The target is an immunity protein 35 domain-containing protein from Burkholderiales.

Target sequence: MTTQHTADEAVQAYLRRLEQAMDNFGSALPVNANRPPHQLAITSIDEHDFGWVYFYDSAEYVKTGDFLHSLAGNAPVIVDRTTCKLYSCGTAHPVEYYVEEFRKGVRRPL

Starting nanobody, numbered sequentially along the chain: QVQLQESGGGLVQAGGSLRLSCAASGSVSSNNNMGWYRQAPGKQREFVAISLPWSDLDAGSVKGRFTISRDNAKNTVYLQMNSLEPEDTAVYYCNVNVGRTRYWGQGTQVTVSA

Predicted structure:
Amino acid sequence: MTTQHTADEAVQAYLRRLEQAMDNFGSALPVNANRPPHQLAITSIDEHDFGWVYFYDSAEYVKTGDFLHSLAGNAPVIVDRTTCKLYSCGTAHPVEYYVEEFRKGVRRPL
Amino acid sequence: QVQLQESGGGLVQAGGSLRLSCAASGSVSSNNNMGWYRQAPGKQREFVAISLPWSDLDAGSVKGRFTISRDNAKNTVYLQMNSLEPEDTAVYYCNVNVGRTRYWGQGTQVTVSA
């Protein structure tokens, strides 16, 4: 049975991997060599009977409110309370749509 | 639905202190970040501080003079503002993220006289 502390840690680890992927892509451009590393921050957590839905965005967007720092396609993450597996939501529908897909077992873990 | 109520603003002399409060109602809990922003006349809104239960972020522009804290039992975030300077004069706004939505309060005026 997964606790919220364990879910937090799993999501933080996932966000750290996303940060690394974004930084590796950006470091290929000389103009980006001096930019601070990307940081992602959890902004909100919805609790459900099955587990949790985590919302996140760039720390810079959180700090500035500047849409230029907002992530495109930052899909929320579902954490299954029983397995601690993570599932990405899409961004094209309300979150409830992806929660329903998760409940039906049609989404695959990350 | 979310409502935010800021309080604690006012007029203070340079070097003084103020403590702002922001109480949240509705579907807000310790699972939602809350933060402070400010906007001086003719300037863009500027980040001040944010309270995230999973990490702390602070605004470099105030260089340790302002401290954010949170009372989760009251769903209230505070901003302790010390060593105030005239350039700190602004409307201070509270916000909260719930899901994909950011909610803003109406703001409280802080005026720092020389």
């Amino acid at each position: 049975m997964t606790t919220q502390h364990t879910a937090d840690e799993a999501v933080q680890a996932y966000l750290r991997r996303l940060e690394q992927a974004m930084d590796n892509f950006g470091s290929a451009l000389p103009v980006n060599a001096n930019r601070p590393p990307h940081q992602l921050a959890i902004t909100s957590i919805d609790e459900h009977d099955f587990g949790w839905v985590y919302f996140y965005d760039s720390a810079e967007y959180v700090k500035t409110g500047d849409f230029l720092h907002s992530l495109a396609g930052n899909a929320p993450v579902i954490v299954d309370r029983t397995t601690c597996k993570l599932y990405s939501c899409g961004t094209a529908h309300p979150v409830e749509y992806y929660v329903e897909e998760f409940r039906k077992g049609v989404r695959r873990p990350l | 639905q979310v409502q935010l109520q800021e309080s604690g603003g006012g007029l203070v002399q340079a070097g003084g202190s103020l403590r702002l409060s922001c109480a949240a109602s509705g579907s807000v809990s310790s699972n939602n970040n809350m933060g402070w922003y400010r906007q001086a006349p003719g300037k863009q809104r500027e980040f001040v501080a944010i309270s995230l239960p999973w990490s702390d972020l602070d605004a470099g522009s105030v260089k340790g003079r302002f401290t954010i804290s949170r009372d989760n039992a009251k769903n209230t975030v505070y901003l302790q503002m010390n060593s105030l300077e005239p350039e700190d004069t602004a409307v201070y706004y509270c916000n909260v993220n719930v899901g994909r939505t950011r909610y803003w309060g109406q703001g409280t005026q802080v005026t720092v006289s020389a």

All structures and binding effects described here were predicted by computation, not measured at the bench.

## Asn31His, Asn32Ser and Arg100Asn

The first mutant combined Asn31His and Asn32Ser in CDR1 with Arg100Asn in CDR3, and predicted affinity fell sharply. In the starting design, Asn31 hydrogen-bonded to the target's Gln4 and paired backbones with Ile45, on a target strand. Asn32 bonded to the neighboring Ser44, while Arg100 lay against the target's Phe55 and Pro76. The mutant could not be placed reliably, and no single mutation could be blamed.

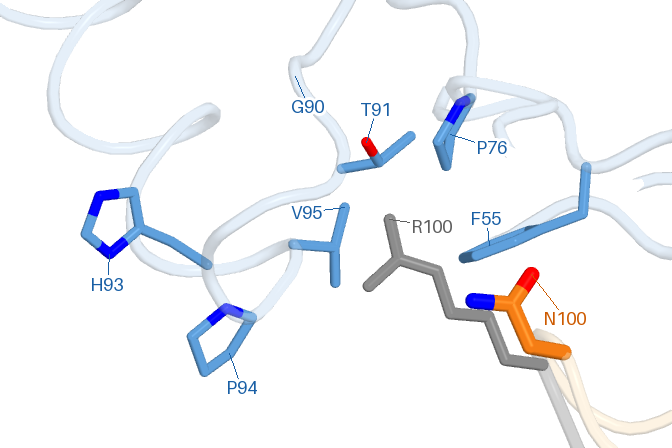
Arg100Asn near target Phe55, Pro76 and His93, with the old side chain gray, the new one orange and target residues blue. The close-ups each come from a single predicted structure, whose polar contacts are dashed; some don't hold up in repeat predictions, and the text doesn't count them.

## Asn31Arg

Asn31Arg alone was predicted to weaken binding severely. It replaced the compact amide that bonded to target Gln4 with a long, charged side chain, but without a dependable model of the complex the cause stayed unclear.

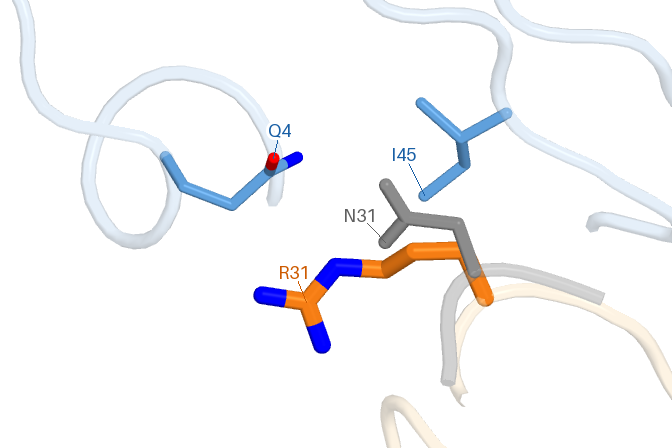
Asn31Arg with target Gln4 and Ile45.

## Gly99Ser

Computed binding went down with Gly99Ser in CDR3. The glycine had bonded through its backbone to target Ser44. The serine mutant had no well-defined placement to explain the loss, and the starting design remained the running best.

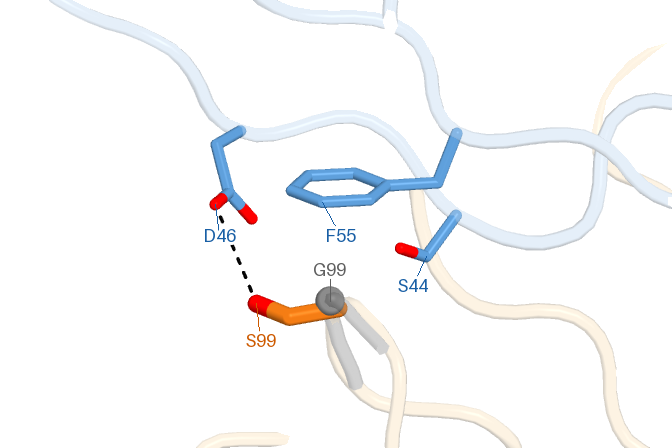
Gly99Ser beside target Ser44, Asp46 and Phe55.

## Asn31Arg, Asn97Ile and Gly99Arg

Together, Asn31Arg, Asn97Ile and Gly99Arg were expected to enhance affinity, and this mutant became the running best. Arg31 kept the backbone pairing with target Ile45 and traded the Gln4 bond for a salt bridge to Asp8, on a target helix. Ile97, in CDR3, packed against target Thr43 as the asparagine had, and also reached Val62. Arg99 kept the backbone bond to target Ser44, added one to Thr43, leaned on Phe55 and formed salt bridges with Asp46 and Glu96.

Arginine's reach and charge plausibly suited these acidic patches. Still, Asn31Arg had fared badly alone, so its effect evidently depended on context, and the gain could be credited only to the combination.

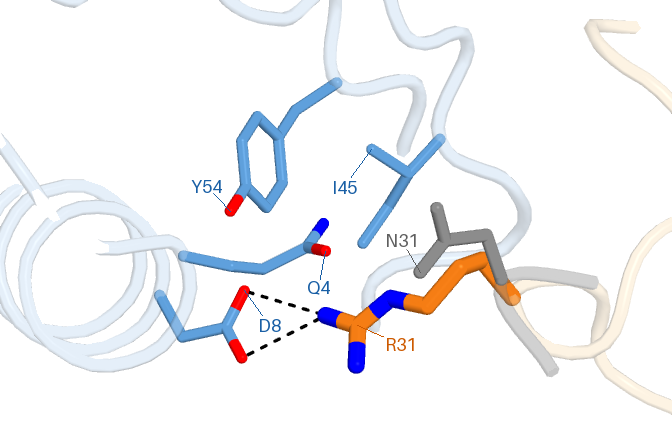
Asn31Arg among target Gln4, Asp8, Ile45 and Tyr54.

## Ile97Pro

Ile97Pro caused a large decrease in predicted affinity. The isoleucine had covered target Thr43 and Val62, and no trustworthy complex emerged without it. Proline restricts the backbone and lacks an amide hydrogen, so it may have distorted the base of CDR3.

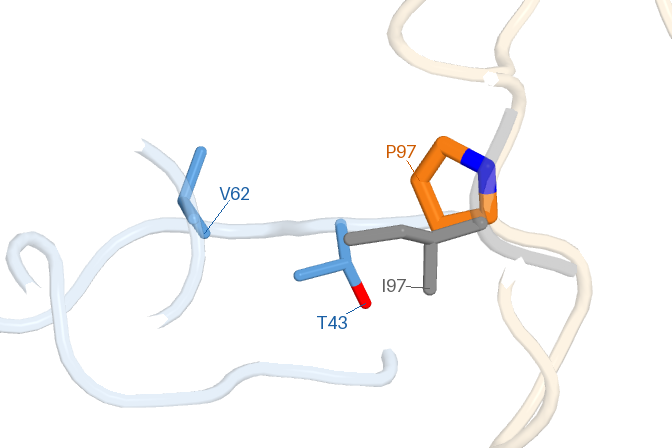
Ile97Pro next to target Thr43 and Val62.

## Arg31Gly, Trp54Asn and Arg100Leu

The trio of Arg31Gly, Trp54Asn and Arg100Leu was predicted to weaken binding. Gly31 preserved the backbone pairing with target Ile45 but lost the packing there and the Asp8 salt bridge. In CDR2, Trp54 had rested on the target's Ile42, Thr43 and Ile45, whereas the small, polar Asn54 only grazed the surface. Leu100 exchanged contacts with target Asn74 and Pro76 for Phe55. Lost charge pairing and lost nonpolar cover could both have contributed.

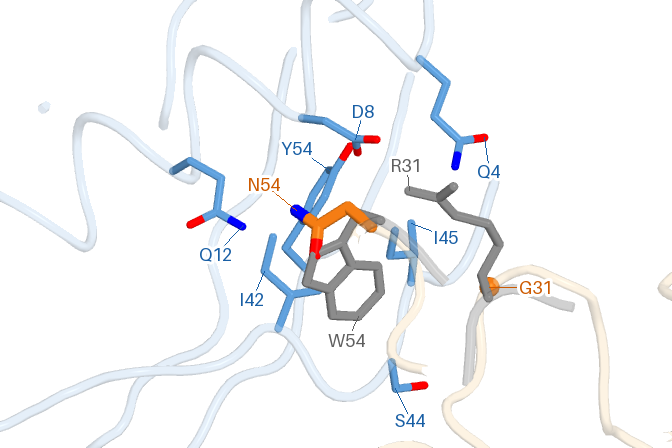
Trp54Asn and Arg31Gly near target Asp8, Gln12, Ile42 and Ile45.

## Arg99Met

With Arg99Met, computed binding dropped steeply. Methionine is long and flexible but uncharged, so it could not reproduce the salt bridges to target Asp46 and Glu96. The mutant's position was uncertain, but the result suggested that charge mattered here.

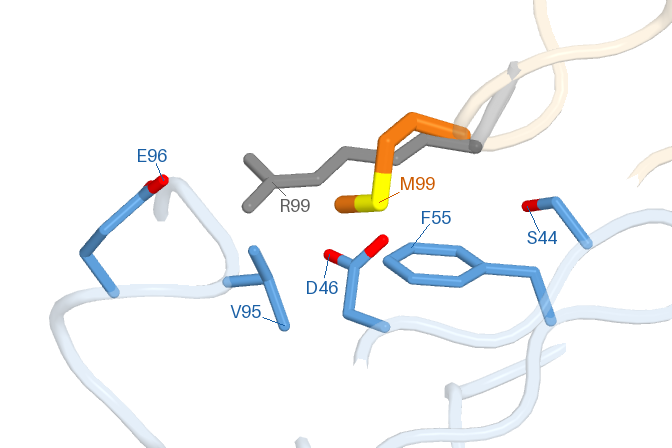
Arg99Met laid onto the earlier design's pose, with target Asp46, Phe55 and Glu96.

## Leu57Ile

Leu57Ile in CDR2 left predicted affinity essentially unchanged. The leucine had only brushed target Lys63, and the isoleucine packed against it more fully, to no evident benefit. Leu57 was retained.

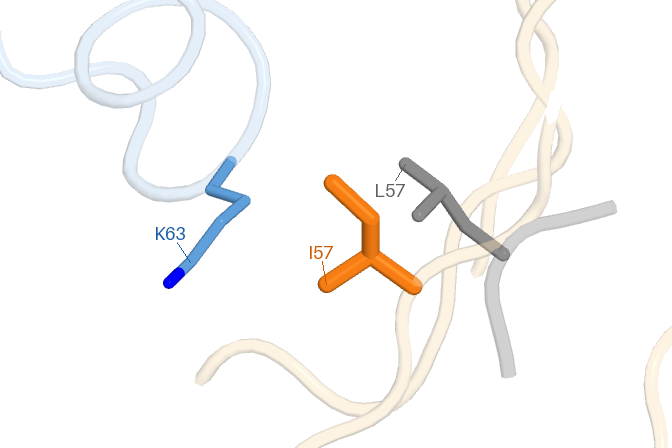
Leu57Ile beside target Lys63.

## Arg100Gly

Computed binding held about level with Arg100Gly. The arginine's hydrogen bonding to target Asn74 and packing on Pro76 disappeared, leaving a glancing contact with Phe55, and the binder's Arg99 lost its bridge to target Glu96. Those interactions apparently contributed little. Arg100 stayed in the running best.

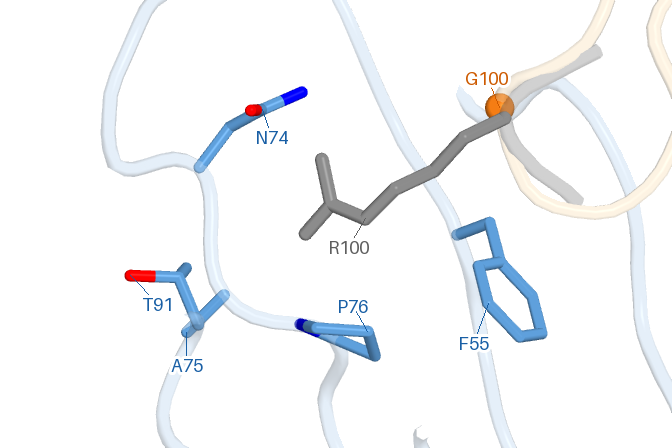
Arg100Gly near target Phe55, Asn74 and Pro76.

## Asn33Gly

Asn33Gly in CDR1 was predicted to strengthen binding and was carried forward. The asparagine had packed on target Thr43 and bonded to the Ile42 backbone, while the glycine kept only the main-chain pairing with Thr43. Elsewhere, the binder's Asn32 regained its bond to target Ser44 and Leu57 settled against target Ala59 and Lys63, though other contacts slipped away. Removing the side chain may have let CDR1 sit more comfortably along the strand.

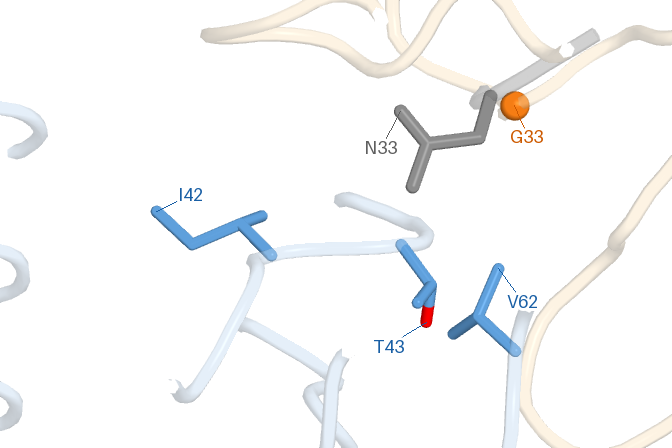
Asn33Gly with target Ile42, Thr43 and Val62.

## Gly33Tyr

Gly33Tyr was expected to reduce affinity. The tyrosine kept the backbone pairing, packed against target Thr43 and Val62, and bonded to the Val62 backbone. However, the binder's Ile50 lost its hold on that valine, and Trp54 came off target Asp8. The ring probably displaced useful packing, consistent with this position favoring minimal bulk.

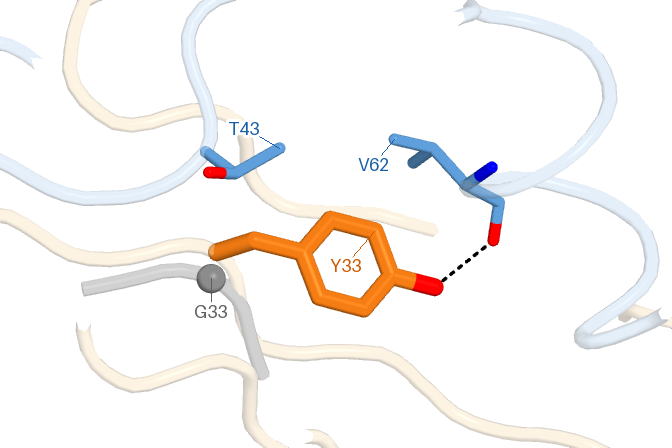
Gly33Tyr against target Thr43 and Val62.

## Leu52Lys, Pro53Leu and Arg99Leu

Predicted affinity decreased dramatically when Leu52Lys and Pro53Leu in CDR2 were joined with Arg99Leu, and no credible complex was obtained. Leu52 had only skimmed the target strand, but Pro53 had packed on its Ile42, Thr43 and Ile45. Losing Arg99's charge echoed the methionine result, although the CDR2 mutations could also have been responsible.

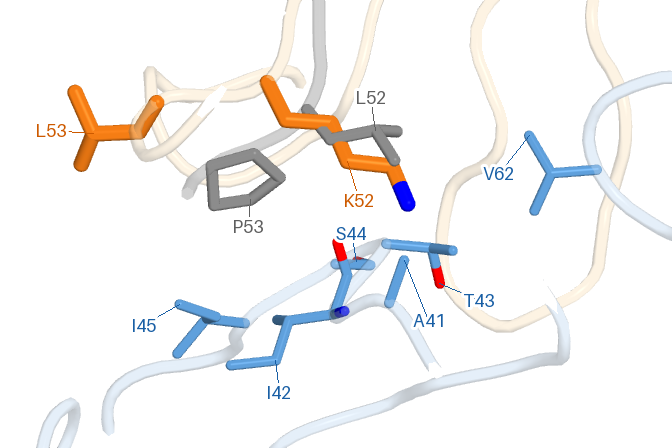
Leu52Lys and Pro53Leu laid onto the earlier design's pose, along target Ala41 to Ile45.

## Leu52Pro

Leu52Pro lowered computed binding. The leucine's light contact with target Ala41, Ile42 and Thr43 vanished, as did the packing of binder Ile50 on target Val62 and of binder Leu57 on target Ala59 and Lys63. A second proline beside Pro53 may have reshaped CDR2, making the cost largely indirect.

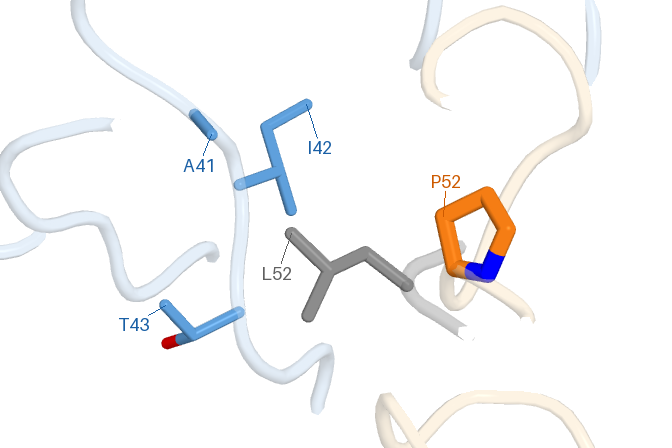
Leu52Pro near target Ala41, Ile42 and Thr43.

## Trp54Leu

Predicted affinity increased with Trp54Leu, giving a new running best. Both side chains packed against Asp8 and Gln12 on the target helix, so the contacts did not explain the gain. Leucine may simply have fitted more easily while remaining nonpolar.

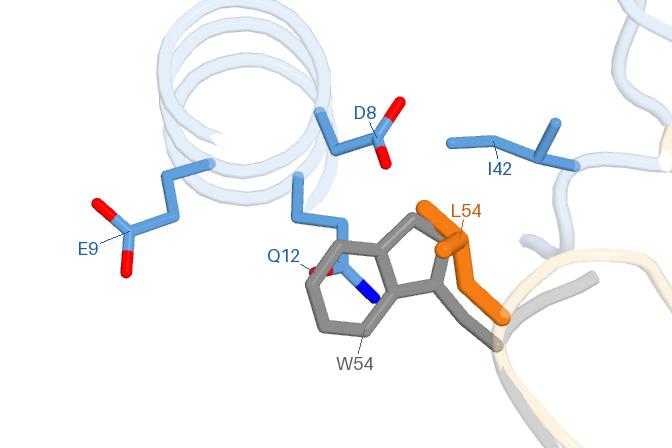
Trp54Leu with target Asp8, Gln12 and Ile42.

## Arg100Lys

Arg100Lys made no appreciable difference to computed binding and was not kept. Lysine lay on target Phe55 and Pro76 just as arginine did in the running best, again suggesting a tolerant position.

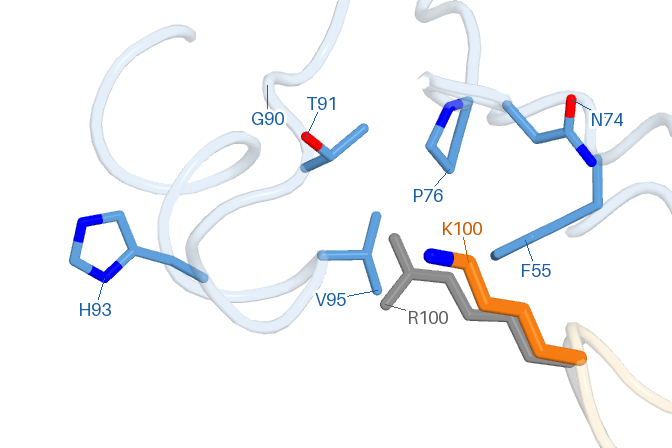
Arg100Lys beside target Phe55 and Pro76.

## Asn32Ser, Ser55Glu and Asp56Thr

Asn32Ser in CDR1, with Ser55Glu and Asp56Thr in CDR2, was expected to enhance affinity, and all were kept. The new residues did little directly. Ser32 gave up the bond to target Ser44, Glu55 just grazed target Leu40 and Ala41, and position 56 still made no lasting contact.

Nearby, however, the binder's Ser29 gained hydrogen bonds to target Ser44 and Asp46, and Ser30 paired backbones with Ile45, while Arg99 lost its bridge to target Glu96. A better-seated CDR1 was a plausible explanation, though no mutation was isolated.

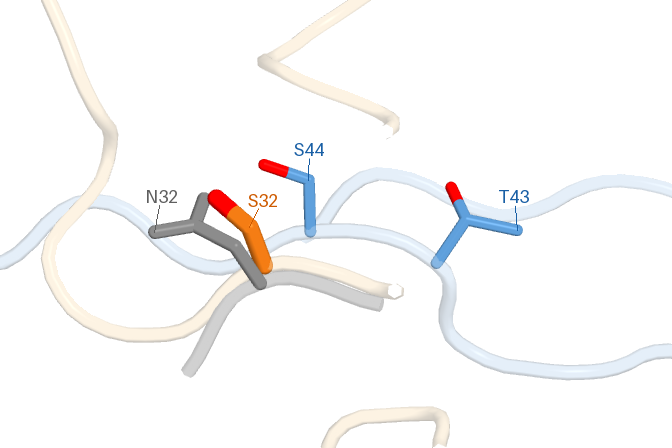
Asn32Ser next to target Thr43 and Ser44.

## The final design

That last mutant was the overall best, with a confidently modelled interface and predicted binding far stronger than at the start. It carried Asn31Arg, Asn32Ser, Asn33Gly, Trp54Leu, Ser55Glu, Asp56Thr, Asn97Ile and Gly99Arg.

Final sequence: QVQLQESGGGLVQAGGSLRLSCAASGSVSSRSGMGWYRQAPGKQREFVAISLPLETLDAGSVKGRFTISRDNAKNTVYLQMNSLEPEDTAVYYCNVIVRRTRYWGQGTQVTVSA

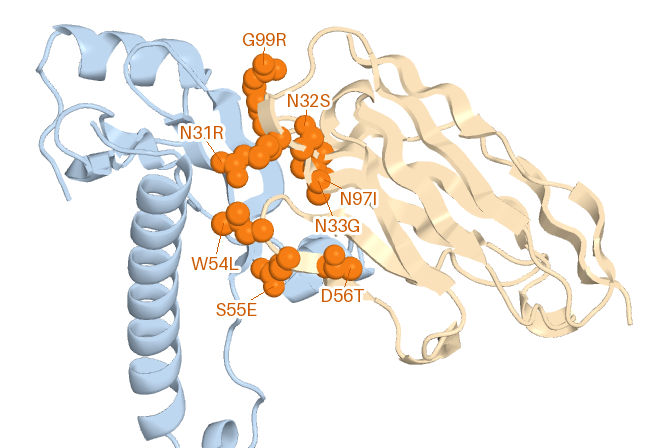
The final complex, with the target pale blue, the binder pale orange and side chains that differ from the start as orange spheres.

## What this target wants

The predictions favored a binder lying along the target strand from Ile42 to Glu47, held by backbone hydrogen bonds from binder positions 30, 31, 33 and 99, with glycine preferred at 33. Arginine at 99 faced target Asp46 and Phe55. Arginine at 31 reached target Asp8, but was favored only alongside the CDR3 mutations.

Nonpolar side chains supplied much of the rest: binder Pro53 and Leu54 around target Ile42, Ile97 on target Thr43, and Ile50, Phe47 and Leu57 against the target helix bearing Val62 and Lys63. The binder's Tyr37 and Arg102 bonded to that helix's backbone. Position 100 tolerated glycine or lysine, and 57 accepted isoleucine.

The predictions argued against removing the charge at binder position 99, adding bulk at 33, or placing proline at 52 or 97. Extra contacts alone did not reliably raise computed affinity.